Swapping side chains on a minibinder for a bacterial methyltransferase

The target is a bacterial methylated-DNA--protein-cysteine methyltransferase.

Target sequence: MRSYYLYDFSIGTLRIATLEDAIVEISIVSGRKAHSEGEEKETILVQEAYKELKEYFEGTRRSFDLPLAPQGTMFQKRVWKALLDIPYGETRSYKQIAEVVGSPKGFRAVGLANNKNPIIIVVPCHRVIGADGSLVGYGGGLEVKDQLLRLEHTYLTGQQELL

Starting minibinder sequence: MLTKEEKKYIDRAIEDLDDAYDLVEALANSFKMRGYEKYYEEAKDILEKIEDAIFNLYDIEFALQ

The predicted pose of the binder on its target:
């Protein structure tokens, strides 16, 4: 059974959804259209995801330990899995991801799959940018992408300086 | 395992779907700008179907390479 809950963060209201024992969605939602498929229920797994996201936004968490089951085509899942390998505070180009997934000419399809990422932040679609450093891609606000990249850069640099 | 000709068909189909995507996206933007909300939403649904077709062609290619 699908369960979900809504939480407020600096980037907006996030819906965290689970199917059985795995996270299937983390997305930014608009106010009164926050209703979703499934039961609105703050399950233990949803609470764990919220805790880890809170720690991420506070700068104390750089990686996530959550069970993920994003739904999509095999190609989409290959792209999303490749995103998980992009380290905190780093970025990759769409072409670099296309090469990793074995489709070096498929950077448009990589961009489309990146835009369809159902589990933002934890699957770090914000870490994929244009080869010239520009913030381009499908879906999600460029403001949110920029905020997440700035957040990671700030804490990575600050934490290195404090050590 | 895909033959040389089958791979050529898949590559061409993906290219043609990329082109179709661009045209339908332009159509959707035009409908949105003109206030044709119903047809804008229908065009977005078509874009998603084109995306799915592209993703499925890659899935076939990976499965049979």
């Amino acid at each position: 059974m699908r369960s979900y809950y809504l939480y407020d963060f600096s980037i907006g209201t996030l819906r965290i959804a689970t199917l059985e024992d795995a996270i299937v969605e983390i997305s930014i939602v608009s106010g009164r259209k926050a209703h979703s498929e499934g039961e609105e229920k703050e399950t233990i797994l949803v609470q764990e995801a919220y805790k880890e996201l809170k720690e991420y936004f506070e700068g104390t968490r750089r990686s996530f330990d959550l069970p993920l089951a994003p739904q999509g085509t095999m190609f989409q899942k290959r792209v999303w899995k490749a995103l998980l390998d992009i380290p905190y505070g780093e970025t990759r180009s769409y072409k670099q991801i296309a090469e990793v997934v074995g489709s070096p000419k498929g950077f448009r399809a990589v961009g489309l799959a990146n835009n369809k990422n159902p589990i933002i932040i934890v699957v770090p679609c914000h870490r994929v940018i244009g080869a010239d450093g520009s913030l381009v891609g499908y879906g999600g606000g460029l403001e949110v992408k920029d905020q997440l990249l700035r957040l990671e850069h700030t804490y990575l640099t600050g934490q290195q300086e404090l050590l | 395992m895909l033959t040389k000709e089958e791979k050529k068909y898949i590559d061409r189909a993906i290219e043609d779907l990329d082109d179709a995507y661009d045209l339908v996206e332009a159509l959707a933007n035009s409908f949105k700008m003109r206030g044709y909300e119903k047809y804008y939403e229908e065009a977005k649904d078509i874009l998603e179907k084109i995306e799915d077709a592209i993703f499925n062609l890659y899935d076939i290619e990976f499965a049979l390479q």

Every structure and binding outcome described here comes from computation, not from laboratory measurement.

The first candidate is p.Asp22Trp/p.Asp59Trp. Asp22, on the binder's first helix, forms a salt bridge with target Arg108. Asp59, on its second, rests against target Met74 and hydrogen-bonds to the backbone of Met74 and Phe75. Binding-wise, the variant is predicted to be severely impaired, and the starting design remains the incumbent. No reliable pose emerges. Lost polar contacts or added bulk at either site could be responsible.

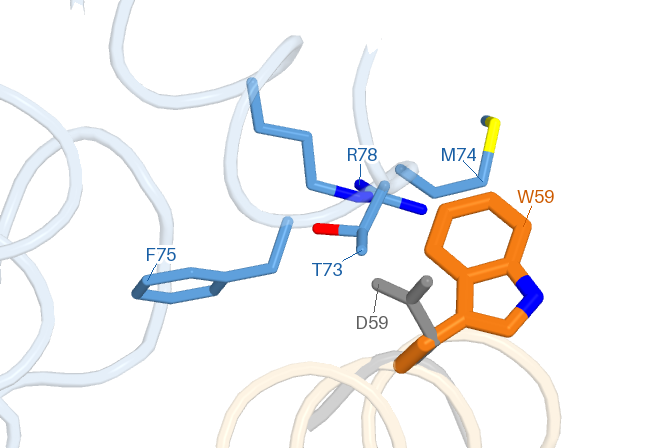
The p.Asp59Trp swap, overlaid on the earlier pose, with the old side chain gray, the new one orange, and target Thr73, Met74, Phe75 and Arg78 blue. Each close-up shows one of several predicted models, with close polar atoms joined by dashes; the discussion ignores those that don't recur across predictions.

Next, p.Ile54Phe alters a second-helix residue that only grazes target Ala109 and Leu112. The change is predicted to hurt binding. The binder's placement becomes uncertain, perhaps because a rigid ring needs more room than this position offers.

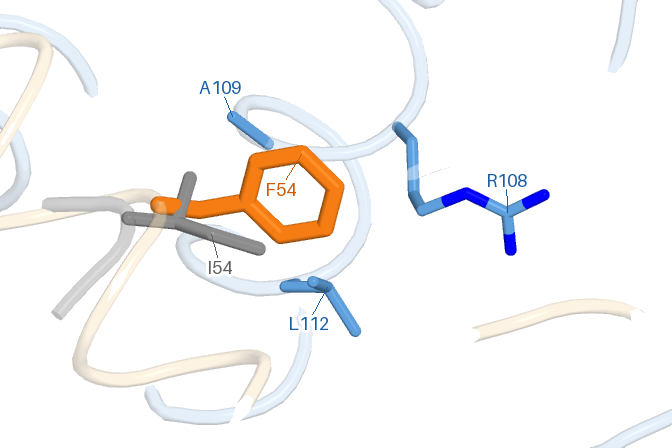
The p.Ile54Phe swap with target Arg108, Ala109 and Leu112.

The swap p.Asp59Lys replaces only the aspartate that bonds to the backbone of target Met74 and Phe75. The complex is expected to bind far less tightly than the incumbent, and has no dependable pose. A carboxylate can accept hydrogen bonds from backbone amides exposed at the start of a helix, a job that lysine probably leaves undone.

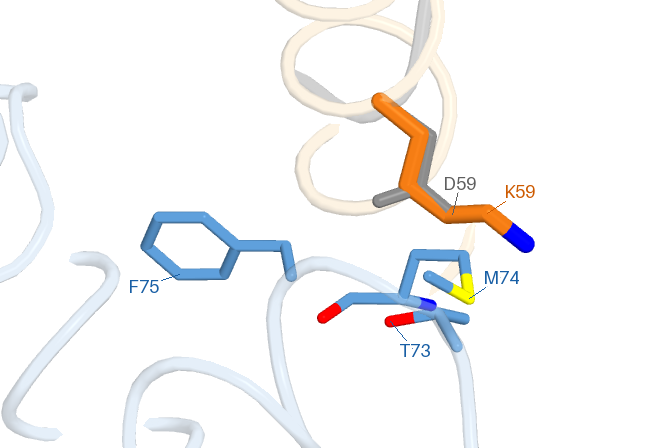
The p.Asp59Lys swap, overlaid on the earlier pose, with target Thr73, Met74 and Phe75.

In p.Tyr21Met/p.Glu51Asp, both original residues, one on each helix, lean on target Leu112, and Glu51 also pairs with target Lys116. Following these swaps, the modelled complex shows impaired binding. Its geometry is uncertain. Thinner cover over Leu112 is a plausible cause, but neither swap can be singled out.

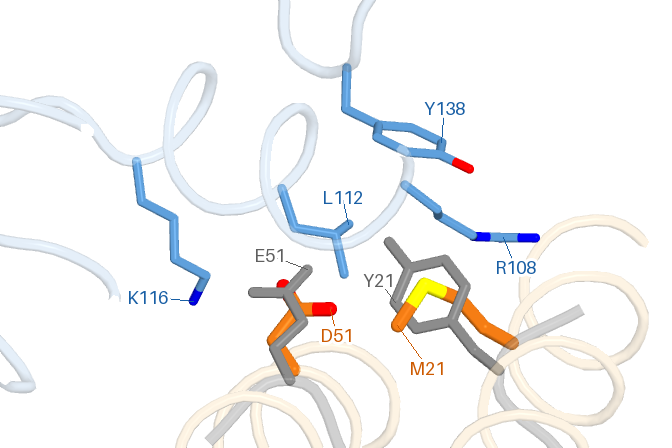
The p.Tyr21Met/p.Glu51Asp swaps with target Arg108, Leu112, Lys116 and Tyr138.

The candidate p.Lys44Arg/p.Glu48Asp changes the second helix, where Lys44 has no lasting target contact and Glu48 pairs with target Lys116. Here is what the pair does to this binder: it raises predicted affinity, and the variant becomes the incumbent. Asp48 bridges to both Lys116 and target Arg32, and binder Glu41 and Asp45 also gain salt bridges to that loop arginine. Arg44 lies against Arg32 despite their shared charge, which the surrounding acids may offset. The credit belongs to the swaps jointly.

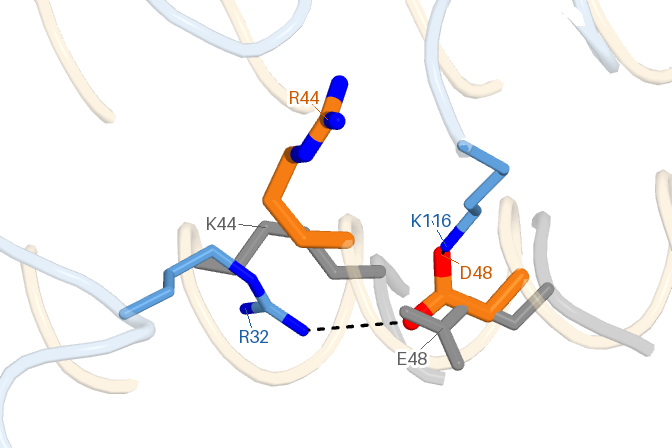
The p.Lys44Arg/p.Glu48Asp swaps with target Arg32 and Lys116.

With p.Asp48Glu/p.Asp59Lys, the residue bridging target Arg32 and Lys116 returns to glutamate, while the one bonded to the backbone of target Met74 and Phe75 turns positive. In binding terms, the variant is computed to be greatly impaired. It cannot be placed reliably. Lys59 was very damaging alone and could explain this, so little can be learned about position 48.

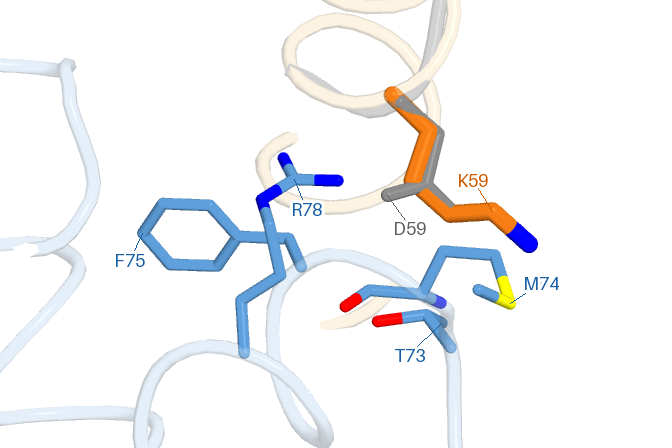
The p.Asp59Lys swap, overlaid on the earlier pose, with target Thr73, Met74, Phe75 and Arg78.

The swap p.Phe55Glu replaces a second-helix ring nestled among target Thr73, Phe75, Gln76, Leu112 and Ala113. The change is predicted to hurt binding badly. No trustworthy pose results, but burying a charge in this largely nonpolar pocket would likely cost both hydration and packing.

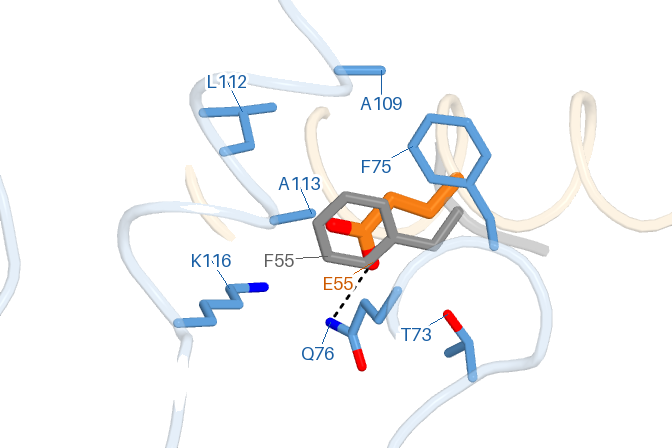
The p.Phe55Glu swap with target residues including Phe75, Leu112 and Ala113.

Next, p.Glu51Ala trims the binder glutamate that lies on target Leu112 and forms a salt bridge with Lys116. The complex is predicted to bind more tightly than the incumbent, so the swap is kept. Ala51 only brushes those two residues, while binder Phe55 gains contact with Lys116. Exposed salt bridges are often worth little, and removing this one may let the lysine settle against the ring.

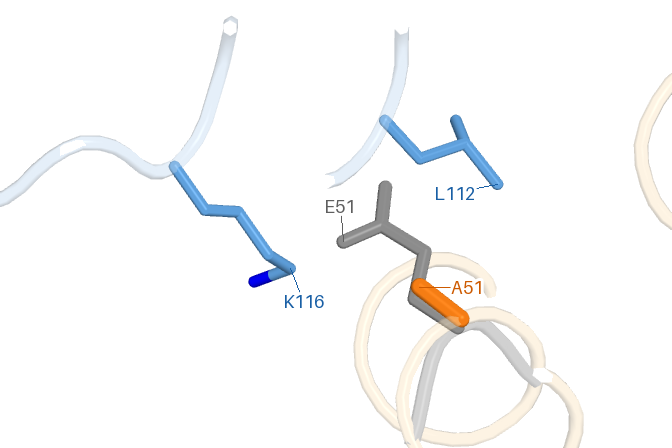
The p.Glu51Ala swap with target Leu112 and Lys116.

The candidate p.Asp52Asn neutralizes a second-helix residue with no persistent target contact. Following the swap, the complex shows impaired binding in the prediction. Asn52 finds no partner either, and binder Phe55 loses its contact with target Lys116. The acid may help position that lysine from a distance, though direct contacts do not explain the result.

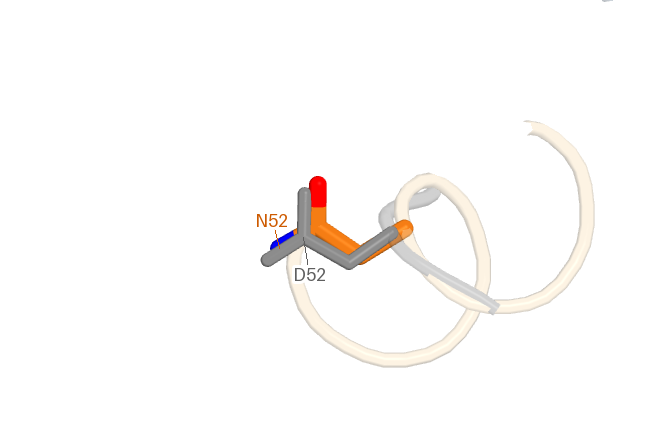
The p.Asp52Asn swap, with no target residue near enough to draw.

In p.Asp18Arg/p.Ile54Phe, the first-helix aspartate rests on target Arg108, and the isoleucine skims target Ala109 and Leu112. The effect on this binder is a steep fall in predicted affinity. The pose is unresolved. Phe54 was already unfavorable alone, and repulsion between Arg18 and target Arg108 may add to the cost.

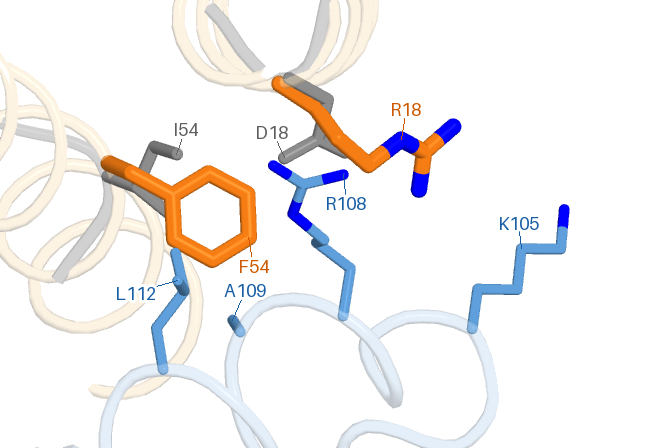
The p.Asp18Arg/p.Ile54Phe swaps, overlaid on the earlier pose, with target Lys105, Arg108, Ala109 and Leu112.

Near the end of the second helix, p.Phe62Lys replaces a ring lying against target Arg78. Binding-wise, the variant is expected to be heavily impaired, and no convincing pose is found. An aromatic face suits the flat head of an arginine, whereas lysine probably loses that packing and repels it.

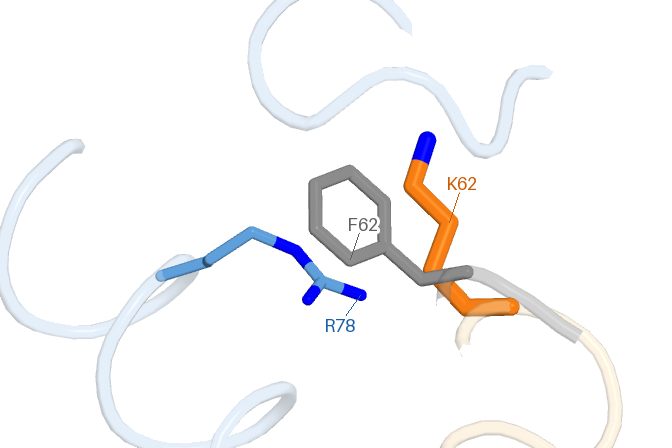
The p.Phe62Lys swap with target Arg78.

The swap p.Arg44Met changes the binder arginine that touches the like-charged target Arg32. The change is predicted to be roughly neutral for binding, and the incumbent keeps Arg44. Methionine preserves the contact without the charge, and binder Tyr58 picks up target Gly106. A positive charge at position 44 apparently matters little on balance.

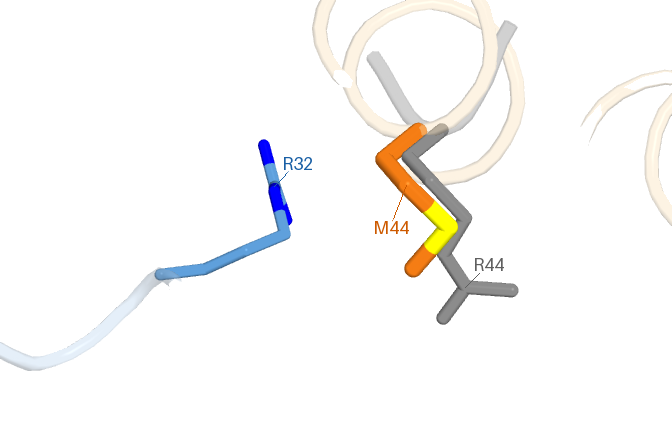
The p.Arg44Met swap with target Arg32.

With p.Phe55Tyr, a hydroxyl joins the ring now surrounded by target Thr73, Phe75, Gln76, Ala109, Leu112, Ala113 and Lys116. The modelled complex binds far less tightly than the incumbent. Tyr55 hydrogen-bonds to the backbone of Leu112 and Ala113 but loses Ala109 and Lys116. Elsewhere, binder Tyr58 reaches target Gly106, and binder Asp59 pairs with target Arg78. Fitting a polar group into a snug pocket may cost more than the new bonds repay.

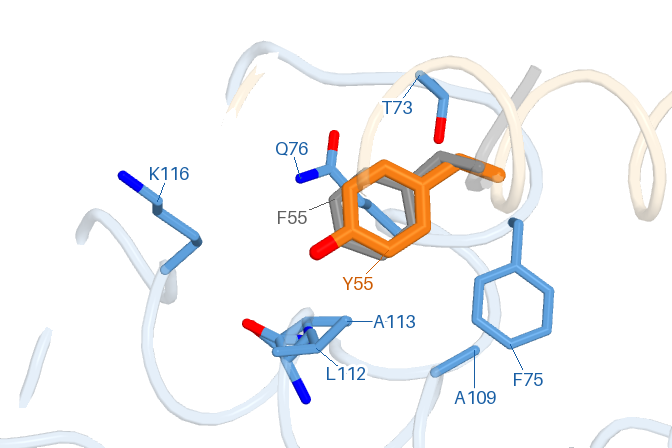
The p.Phe55Tyr swap with target residues including Ala109, Leu112, Ala113 and Lys116.

The candidate p.Phe55Met exchanges the same ring, in the same pocket, for a flexible nonpolar chain. Following the swap, the complex shows sharply impaired predicted binding. Met55 keeps most neighbors but loses target Thr73 and Lys116, while binder Ala51 settles on target Leu112. Hydrophobicity alone seems insufficient without the ring's shape and rigidity.

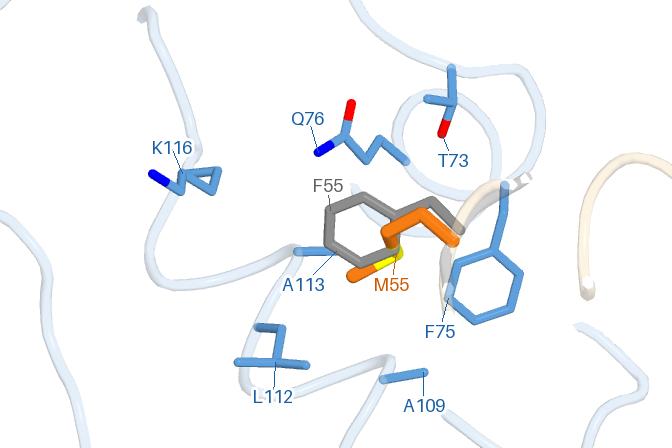
The p.Phe55Met swap with target residues including Thr73, Phe75, Leu112 and Lys116.

Next, p.Ile54Val/p.Phe55Tyr shortens the isoleucine that grazes target Ala109 and Leu112 and adds a hydroxyl to the neighboring pocket ring. Here is what the pair does: it greatly lowers computed affinity. Val54 just reaches Ala109, while Tyr55 bonds to the backbone of target Ala113 and loses Lys116. Binder Asp11, Tyr58 and Asp59 gain contacts with target Lys105, Gly106 and Arg78, respectively. A smaller neighbor evidently does not rescue tyrosine.

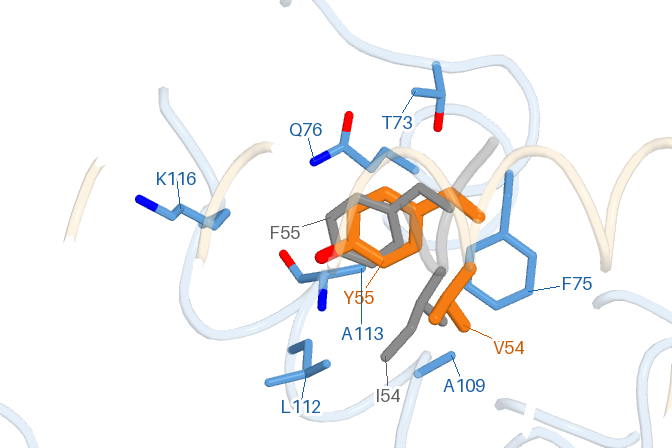
The p.Ile54Val/p.Phe55Tyr swaps with target residues including Phe75, Ala109, Leu112 and Ala113.

On the first helix, p.Asp18Phe replaces the aspartate resting on target Arg108. For binding, the variant is predicted to be improved, and it becomes the incumbent. Phe18 keeps Arg108 and extends over target Ala109 and Leu112, while binder Tyr58 gains target Gly106. The ring probably covers nonpolar surface that the short acid left open.

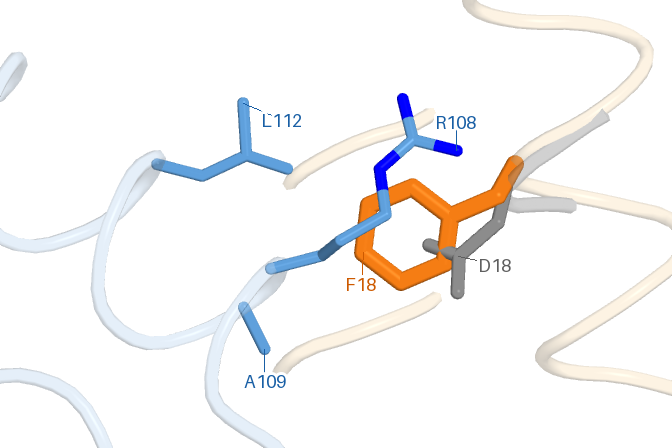
The p.Asp18Phe swap with target Arg108, Ala109 and Leu112.

The swap p.Glu41Gln neutralizes a second-helix acid paired with target Arg32. The change is computed to be about neutral for binding, and Glu41 stays. Gln41 has no stable target contact, and binder Arg44 and Asp45 also let go of Arg32. This suggests that these contacts with the loop contribute little.

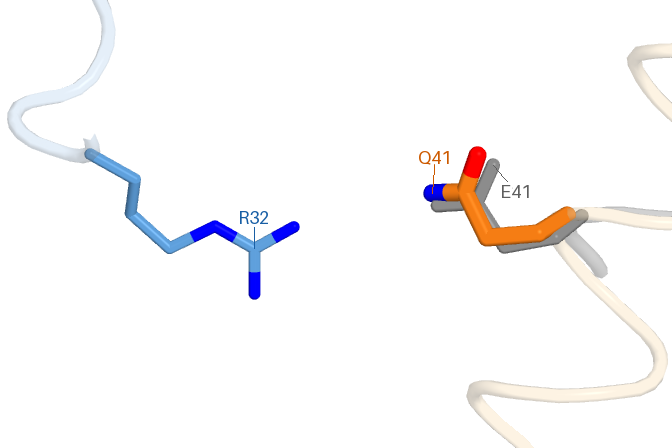
The p.Glu41Gln swap with target Arg32.

In p.Asp11Glu/p.Phe55Thr, the first-helix aspartate has no regular partner, while the ring touches target Thr73, Phe75, Gln76, Leu112, Ala113 and Lys116. The complex is expected to bind much less tightly than the incumbent. Glu11 stays unengaged, and Thr55 hydrogen-bonds to Thr73 but loses Leu112, Ala113 and Lys116. Binder Asp52 bonds to Gln76 and takes over the Lys116 salt bridge from binder Asp48. An underfilled pocket is the likely cause, although neither swap is tested alone.

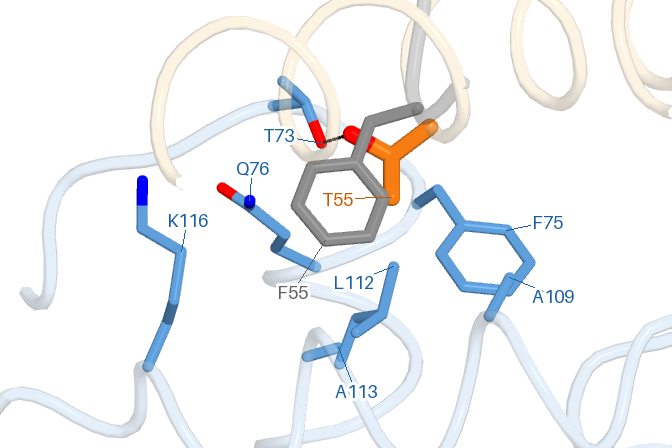
The p.Phe55Thr swap with target residues including Thr73, Phe75, Gln76 and Lys116.

The best design overall carries p.Asp18Phe/p.Lys44Arg/p.Glu48Asp/p.Glu51Ala. It is predicted to bind far better than the starting design, with a confidently modelled interface.

Final sequence: MLTKEEKKYIDRAIEDLFDAYDLVEALANSFKMRGYEKYYEEARDILDKIADAIFNLYDIEFALQ

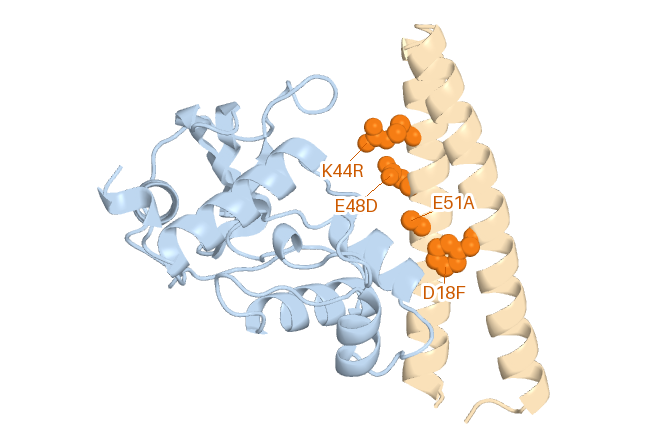
The whole final complex, with the target pale blue, the binder pale orange, and side chains that differ from the start as orange spheres.

The predictions favor a binder built around phenylalanine at position 55, seated between target Phe75 and the helix bearing Leu112 and Ala113. They also favor aspartate at 59 for the backbone of target Met74 and Phe75, phenylalanine at 62 against target Arg78, and phenylalanine at 18 across target Arg108, Ala109 and Leu112. Binder Tyr21, Asp22 and Tyr58 complete this face, though none is tested alone.

Near target Lys116, the preferred binder has a small alanine at 51 and aspartates at 48 and 52, with the benefit of Asp48 seen only alongside Arg44. Positions 41 and 44, facing target Arg32, each tolerate the uncharged replacement tried.

The predictions argue against lysine at 59 or 62, a bulky ring at 54, and a charged, hydroxyl-bearing or flexible side chain at 55. On this surface, they favor closely fitted rings and the bonds to the backbone of target Met74 and Phe75 over simply adding polar contacts.